User: The target is a PRD domain-containing protein from Lactobacillaceae, possibly just one domain of it: MRAVKKINNNVAVCLDANGNELVAFGKGVGFPKMPYEITDLSKIAMTFYRVDAQTYQMLSEIPEEVLEVSAQAVLEAQRRLQGNLSPNIVFSLADHINFALERQKHYKDMKLPLDYDVK

The starting binder is a nanobody: QVQLVESGGGLVQPGGSLRLSCAASGITLSNVFAGWYRQAPGKQRELVARSGFLGSAIYADSVKGRFTISRDNDKSTVYLQMNSLKPEDTAVYYCNIVRLFINGQPTYDSWGQGTQVTVSS

Predicted complex (target, then binder):
């Protein structure tokens, strides 16, 4: 996997072995100068394929913790439905949560509509 | 091969406390989602708590304020501190570790064998 564009210190645009574009999340994955090779896949916590160009701009603006929580919510839905989910569902949920947090700005914790809370 | 071994379950009175541990081997806990699920007889398995790789934690509403998830990545261990236990917390508790590859392959999705927690009436 080759990291080719930094989004932030923990998020990078990558190319897989087949040349397919993806977004990879992992602690420090965006830190090295681009491009570089990711040879140890244990450094990748999650990936998203088929991300459109406007979503790349949104990713730089949404806090990484909001994206992390959104991905966890989608994981629970996927396990219950046993289907494949679009990356756009994760990013749409993250954008909604981030917008709600900006309006309230004094919350320490994030709350999701699926009966769980975030520290 | 990833192996997850839960410990710390048992019988406890209402209002009591337990600390569950999940020892992971064959994997480092950096860059994983690590969490606890539970299943009572005749019920679906449910998420109790999950720790994200960036330090977020999410909790089921039924356990908020009573349970705390934590991890020690150097010891490859995930913990669940359970305080103010209630009879409805009685279940088998399962450790889960996942790396999340949405629309991608492969996904690491590993489960422990479970530890019984019984809160006596």
């Amino acid at each position: 996997m080759r990291a080719v564009k930094k989004i932030n210190n923990n998020v990078a645009v990558c190319l897989d072995a087949n040349g397919n574009e993806l977004v990879a999340f992992g602690k420090g994955v965006g830190f090295p100068k681009m491009p570089y090779e990711i040879t140890d896949l244990s450094k990748i916590a999650m990936t998203f394929y088929r991300v459109d160009a406007q979503t790349y701009q949104m990713l730089s603006e949404i806090p990484e913790e909001v994206l992390e929580v959104s991905a966890q919510a989608v994981l629970e839905a996927q396990r219950r439905l046993q289907g494949n989910l679009s990356p756009n569902i994760v990013f749409s949920l993250a954008d909604h949560i981030n917008f709600a947090l900006e309006r309230q700005k004094h919350y320490k914790d994030m709350k999701l509509p699926l009966d769980y809370d975030v520290k | 091969q990833v192996q997850l071994v839960e410990s710390g379950g048992g019988l406890v009175q209402p209002g009591g406390s337990l600390r569950l541990s999940c020892a992971a081997s064959g994997i480092t806990l950096s860059n994983v989602f690590a969490g606890w699920y539970r299943q009572a007889p005749g019920k679906q398995r449910e998420l109790v708590a999950r720790s994200g790789f960036l330090g977020s934690a999410i909790y089921a509403d039924s356990v908020k304020g009573r349970f705390t998830i934590s991890r020690d990545n150097d010891k490859s261990t995930v913990y669940l501190q359970m305080n103010s236990l209630k009879p409805e917390d009685t279940a088998v508790y399962y450790c889960n570790i996942v790396r999340l590859f949405i629309n991608g392959q492969p996904t690491y999705d590993s489960w422990g064998q479970g530890t019984q927690v019984t809160v006596s009436s």

Where do they meet?

Reply: The nanobody covers a target helix bearing E68, Q72, E76 and R79, a strand running from A45 to Y49, and loops around G26 and K43. Its CDR3 pairs with that strand, backbone to backbone. Numbering is sequential along each chain, without an antibody scheme. All structures here are computer models, and the binding outcomes are predicted from them rather than measured.

User: What does F to S at position 101 do?

Reply: In the starting design, our parent sequence, this CDR3 residue rests on target M46 and T47. Computed binding stays about level. Serine hydrogen-bonds to T47 while binder I102 gains a backbone bond to target Y49, perhaps offsetting the lost ring. The parent sequence stays.

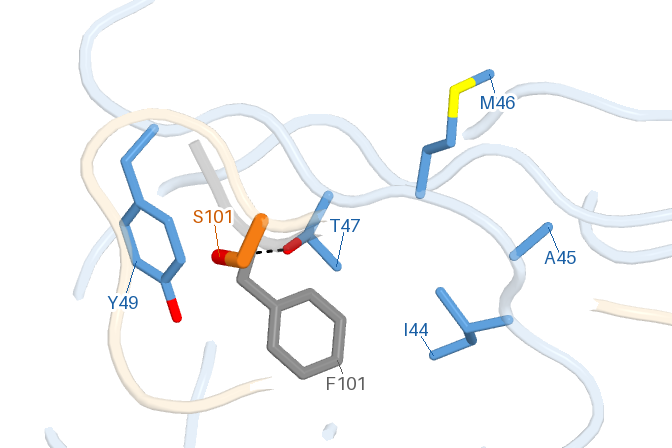
F to S at position 101 near target M46 and T47, with the old side chain gray, the new one orange and target residues blue. Dashes in these pictures mark polar contacts in a single prediction; some don't hold up in repeat predictions, and the text doesn't count them.

User: And F to Y at position 101?

Reply: This replaces the same ring on target M46 and T47, and is predicted to be tolerated, with no real gain. Tyrosine lies against I44 and T47 and bonds to T47 through its backbone. The position seems permissive, and F101 remains.

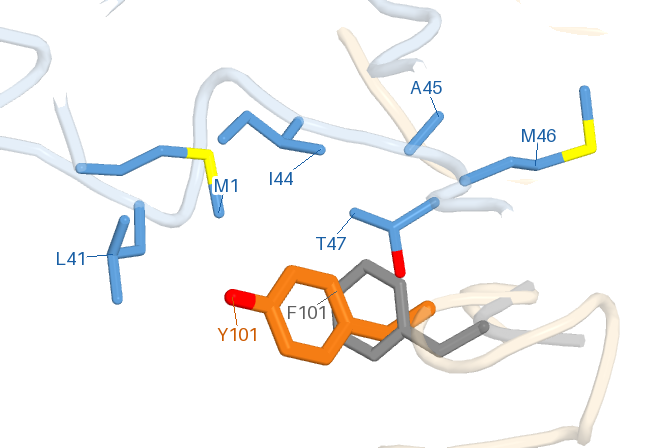
F to Y at position 101, beside target I44, M46 and T47.

User: What about F to Y at position 53 with N to G at position 103?

Reply: F53 in CDR2 contacts target F25, G26, A45, M46 and E68, while N103 in CDR3 leans on target P87. The variant is a better predicted binder and becomes the parent sequence. Tyrosine keeps A45, M46 and E68. Glycine makes little contact, but neighboring I102 gains target P87 and a backbone bond to Y49. A more flexible loop may help, though neither substitution can be credited alone.

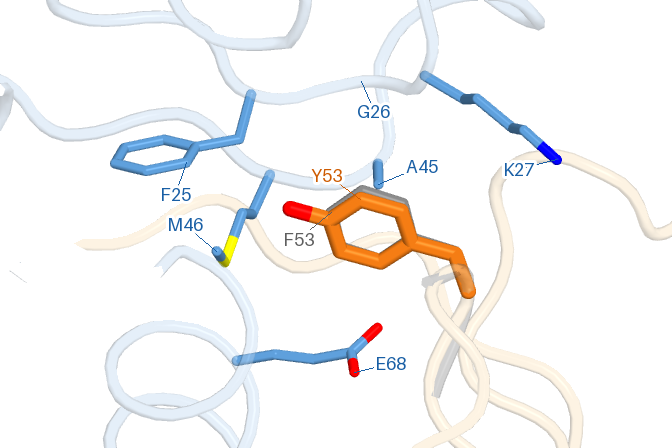
F to Y at position 53, among target F25, G26, A45, M46 and E68.

User: How does N to W at position 31 fare?

Reply: N31 in CDR1 nestles against target G26, K43 and A45, hydrogen-bonding to the backbone of K27 and K43. Computed binding goes down sharply. Tryptophan touches K27, S42 and K43 but makes neither bond, and is probably too bulky for this niche. N31 stays.

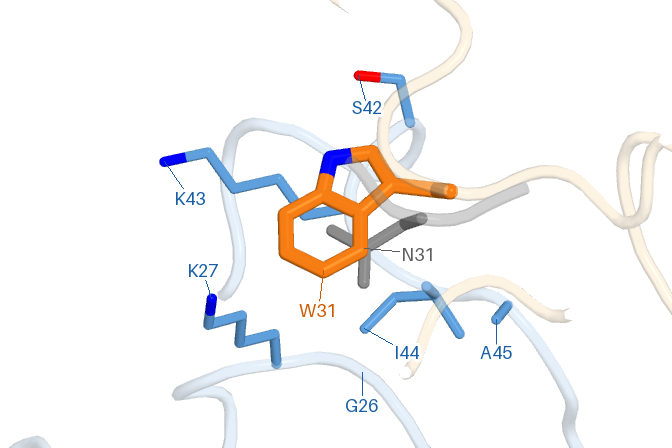
N to W at position 31, near target G26, K27, S42 and K43.

User: Suppose we combine Y to F at position 53 and I to P at position 102.

Reply: Y53 contacts target A45, M46 and E68. I102 in CDR3 touches target F48 and P87 and forms backbone bonds with T47 and Y49. The pair is predicted to be damaging and is dropped. Phenylalanine shifts toward F25 and G26. Proline loses both backbone bonds, and binder L100 loses its own to T47. Lacking an amide hydrogen, proline plausibly disrupts strand pairing, though its effect is not isolated.

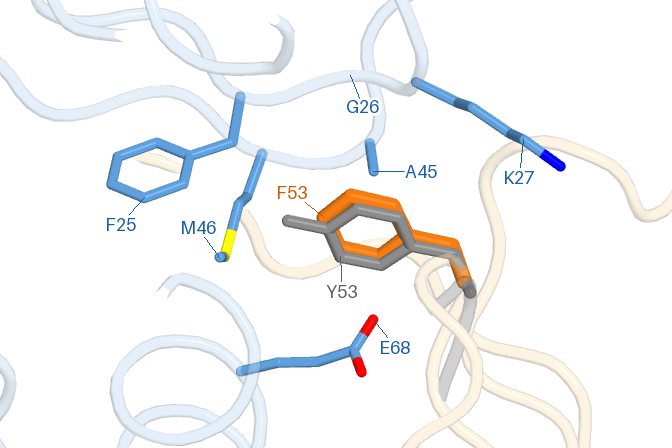
Y to F at position 53, with target F25, G26, A45, M46 and E68.

User: What happens with R to K at position 99?

Reply: In this parent sequence, R99 of CDR3 only grazes target L41, S42, I44 and A45. Computed binding goes up, and K99 is carried forward. Lysine hydrogen-bonds to the backbone of L41 and I44, and binder N31 adds a bond to target S42. The compact amine likely fits among these carbonyls better than arginine's broad tip.

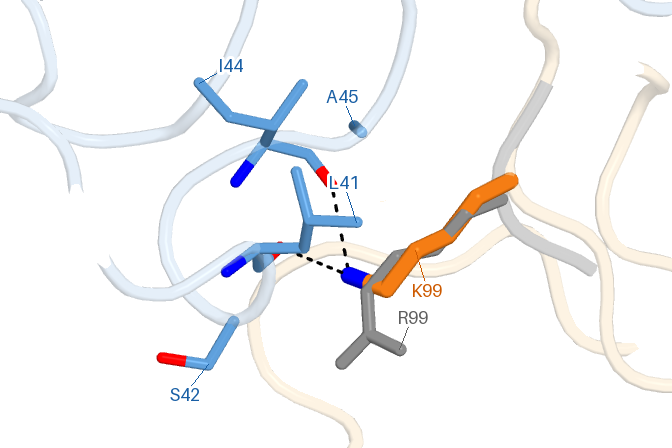
R to K at position 99, facing target L41, S42, I44 and A45.

User: And N to T at position 31?

Reply: N31 now contacts target G26, K27, K43 and A45, bonding to the backbone of K27 and S42. Threonine makes a much poorer predicted binder and is not kept. It bonds to S42 but loses G26, K27 and A45, and binder K99 trades its bond to target L41 for S42. A small polar residue seems insufficient without asparagine's reach.

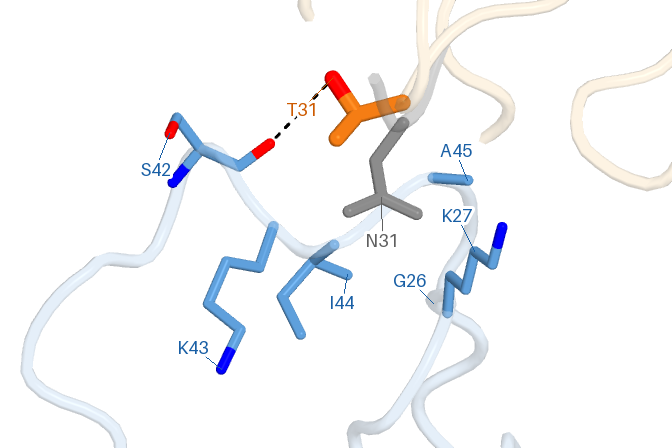
N to T at position 31, near target K27, S42, K43 and A45.

User: What of L to P at position 54 with L to V at position 100?

Reply: L54 in CDR2 lies against target E64 and E68, with a backbone bond to E68. L100 in CDR3 touches target M46 and A71 and pairs with the backbone of A45 and T47. Together the substitutions are predicted to be severely damaging, and both leucines stay. No reliable bound arrangement emerges. Proline might remove the E68 bond and valine might underfill its space, but the blame cannot be divided.

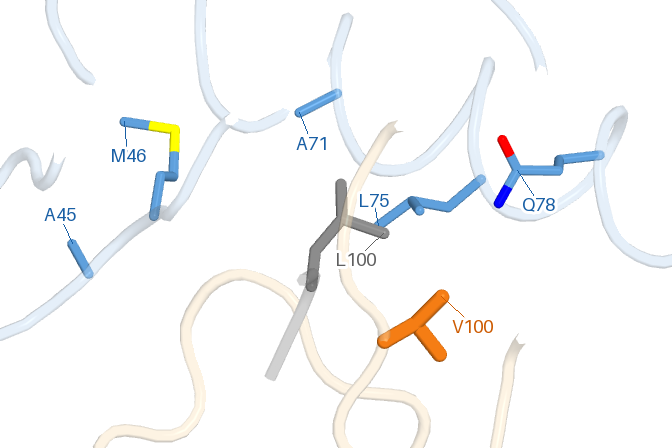
L to V at position 100, with target A45, M46 and A71.

User: How about N to R at position 31?

Reply: The asparagine sits by target G26 and A45 and bonds to the K27 and S42 backbone. Computed binding drops steeply, so N31 remains. Arginine touches K27, S42 and K43 without those bonds. It is probably too long, and its charge may be unwelcome beside two lysines.

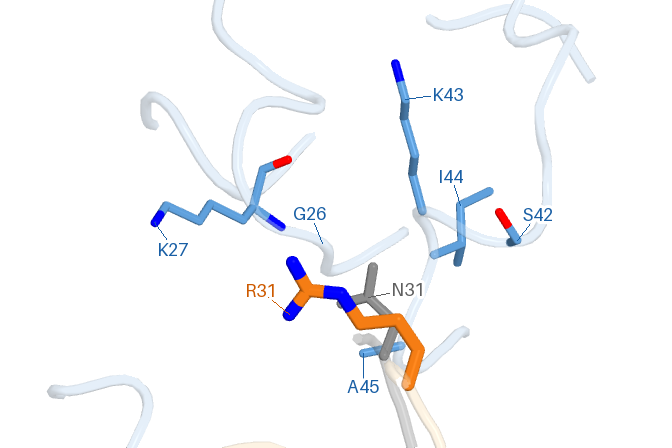
N to R at position 31, alongside target K27, S42 and K43.

User: What does I to M at position 102 do?

Reply: I102 pairs with the backbone of target T47 and Y49 and touches F48 and P87. The substitution is predicted to be advantageous and joins the parent sequence. Methionine keeps all of this and also reaches V74, L85 and V90. Its longer, unbranched chain appears to fill a hydrophobic pocket that isoleucine only borders.

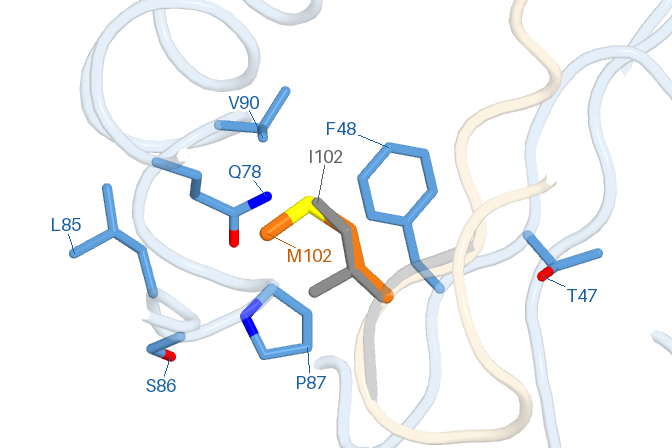
I to M at position 102, among target F48, L85, P87 and V90.

User: And Y to F at position 53 with K to L at position 99?

Reply: Y53 contacts target G26, A45, M46 and E68, and K99 bonds to the backbone of target L41 and I44. This variant is a far poorer predicted binder and is set aside. Phenylalanine again moves toward F25, leucine cannot make lysine's bonds, and binder L100 and M102 both lose backbone bonds to target T47. Either substitution could contribute to the loosened CDR3.

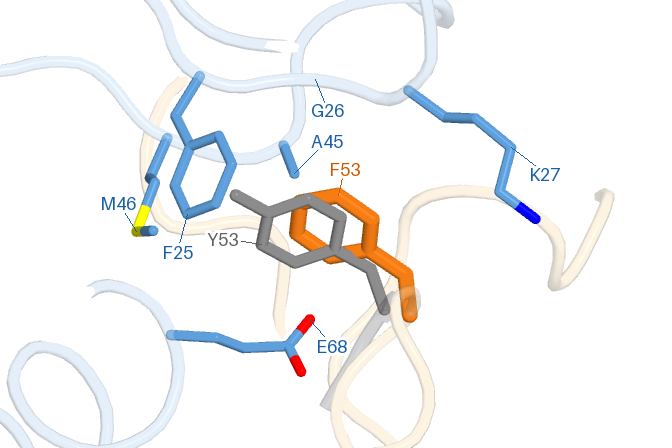
Y to F at position 53, beside target F25, G26, A45 and M46.

User: What about K to W at position 99 alone?

Reply: Lysine's partners are the backbone of target L41 and I44. With tryptophan, computed binding falls a long way, so K99 stays. The ring merely brushes I44 and A45, and binder M102 loses target L85 and P87. This suggests that bulk cannot replace a well-placed amine.

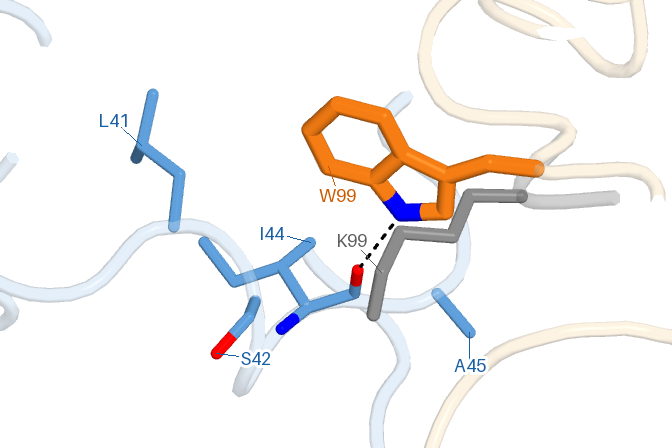
K to W at position 99, near target L41, I44 and A45.

User: How does F to D at position 33 turn out?

Reply: F33 in CDR1 spans target M46, E68 and Q72. Aspartate is predicted to be highly damaging and is not adopted. The complex cannot be modeled with confidence, but losing the ring and placing a negative charge near E68 are plausible causes.

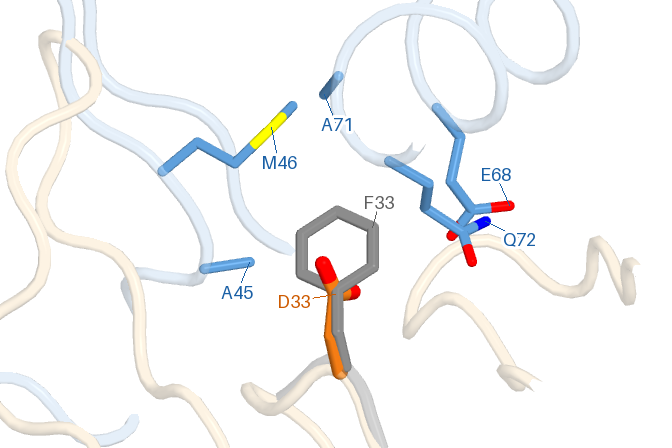
F to D at position 33, laid onto the earlier design's pose near target M46, E68 and Q72.

User: What about S to T at position 51 with Y to R at position 53?

Reply: S51 in CDR2 has no consistent target contact, while Y53 lies against target G26, A45, M46 and E68. Computed binding goes down markedly, and neither substitution is kept. Threonine skims Q72. Arginine forms a salt bridge with E64 but retains only A45 of tyrosine's contacts, and binder N31 loses target G26 and its K27 bond. The salt bridge apparently cannot repay those losses, though threonine may share responsibility.

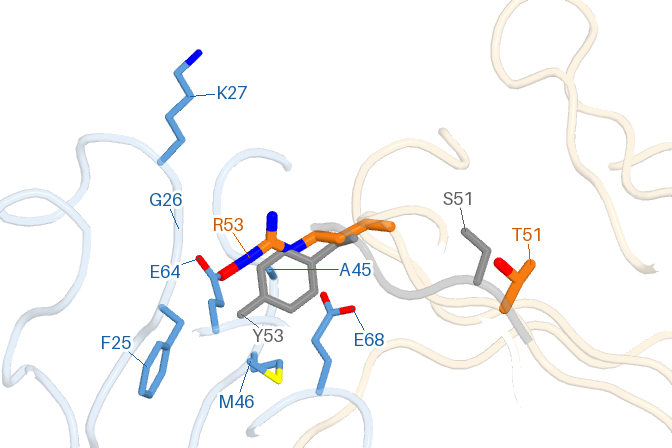
Y to R at position 53 and S to T at position 51, with target A45, M46, E64 and E68.

User: And S to I at position 30 with L to T at position 54?

Reply: S30 in CDR1 lightly brushes target K27 and S42. L54 touches target K27, E64 and E68, bonding to E68 through its backbone. The result is a much poorer predicted binder, so the parent sequence holds. Isoleucine makes little contact. Threonine adds a bond to E68 but loses K27, and binder S56 loses its backbone bond to E68 and its bond to Q72. CDR2 may be shifting, but the contacts do not clearly explain so large a drop.

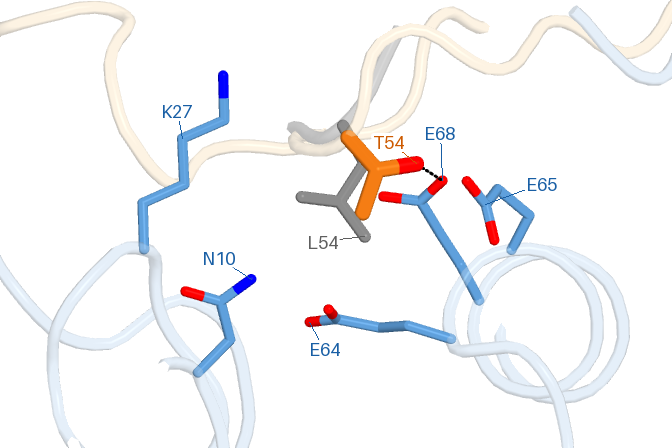
L to T at position 54, near target K27, E64 and E68.

User: What happens with F to L at position 33?

Reply: The ring bridges target M46, E68 and Q72. Computed binding goes down, and F33 is retained. Leucine touches only Q72, so hydrophobic character alone seems inadequate to span strand and helix.

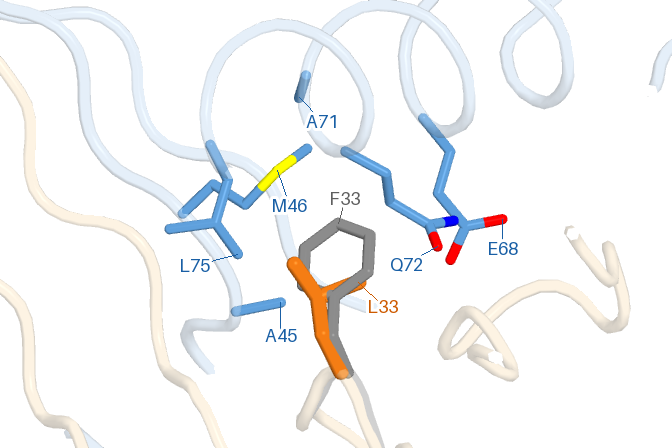
F to L at position 33, with target M46, E68 and Q72.

User: And Y to L at position 53?

Reply: Tyrosine covers target G26, A45, M46 and E68. Leucine is predicted to be damaging, so Y53 stays. It keeps A45 and the backbone bond to E68 but turns toward F25 and K27, while binder N31 loses target G26, A45 and its S42 bond. The tyrosine ring may help seat that neighbor.

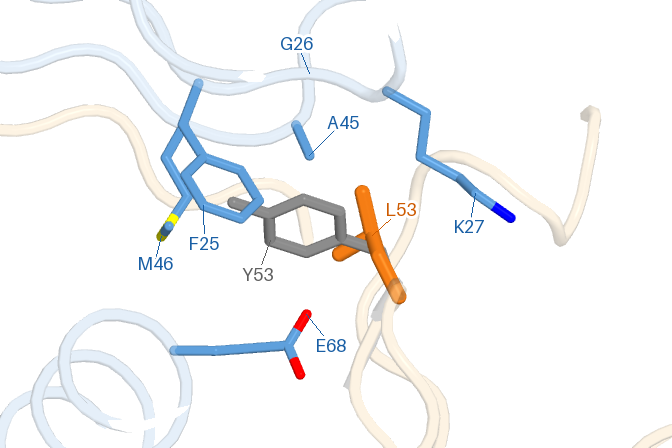
Y to L at position 53, among target F25, K27, A45 and M46.

User: What does G to A at position 103 do?

Reply: G103 makes only glancing contact with target Y49 and P87. Alanine gives a far poorer predicted binder and is not kept. It has no stable target contact, and binder M102 loses its backbone bond to Y49. Glycine may allow a turn that alanine strains, a conformation the original asparagine can also sometimes adopt.

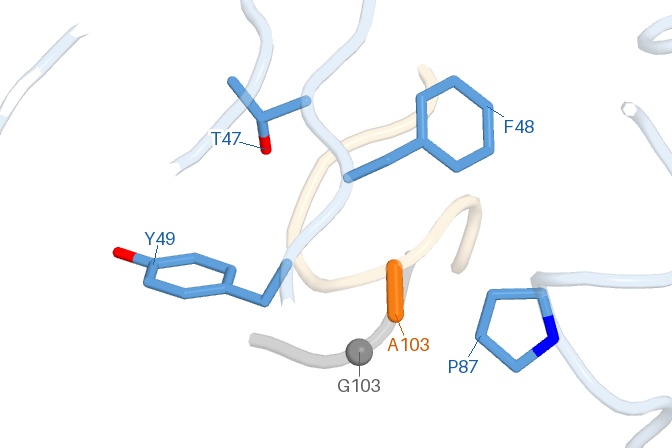
G to A at position 103, near target Y49 and P87.

User: How about N to A at position 31?

Reply: N31 touches target G26, K43 and A45 and bonds to the backbone of K27, S42 and K43. Computed binding goes down, though less than with the other replacements here, and N31 stays. Alanine loses G26 and the bonds but keeps K43 and A45, so it probably fits without anchoring the loop.

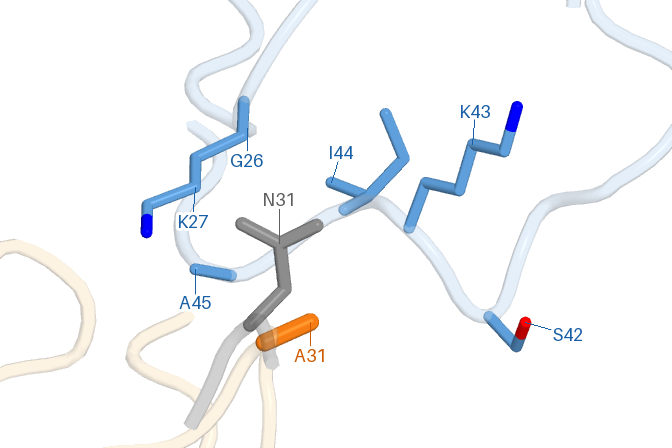
N to A at position 31, beside target G26, K43 and A45.

User: Which design comes out best overall?

Reply: The one carrying Y53, K99, M102 and G103. It is a far better predicted binder than the start, with a confidently modeled interface: QVQLVESGGGLVQPGGSLRLSCAASGITLSNVFAGWYRQAPGKQRELVARSGYLGSAIYADSVKGRFTISRDNDKSTVYLQMNSLKPEDTAVYYCNIVKLFMGGQPTYDSWGQGTQVTVSS

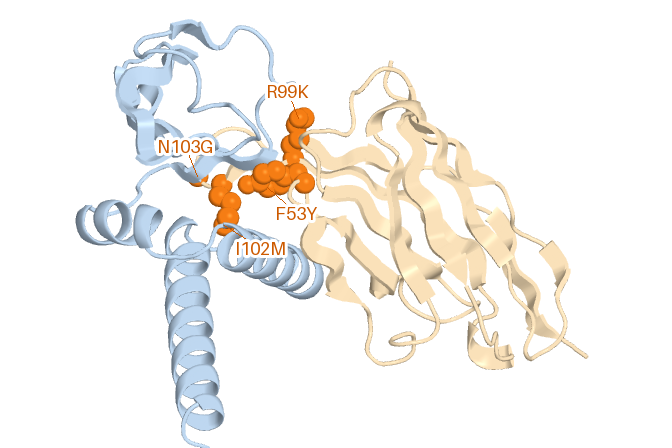
The whole final complex, with the target pale blue, the binder pale orange and side chains that differ from the start as orange spheres.

User: So what does this target want from a binder?

Reply: The predictions favor a CDR3 that pairs with target A45, T47 and Y49 through binder positions 100 and 102. They favor a long, flexible hydrophobic side chain such as methionine at 102, glycine at 103, and lysine at 99 to meet the target's backbone carbonyls. Position 101 accepts serine or either ring tried.

In the other loops, they favor asparagine at 31 for its fit and hydrogen bonds, and aromatic rings at 33 and 53 against target M46 and E68. Binder Y37, R50 and D109 supply polar partners for target E76 and R79, though their importance is untested.

The predictions argue against replacing N31, shrinking F33 or making it acidic, and putting leucine at 53, tryptophan at 99 or alanine at 103. Proline at 54 or 102, where the backbone bonds to the target, also looks risky, although that evidence comes only from paired substitutions.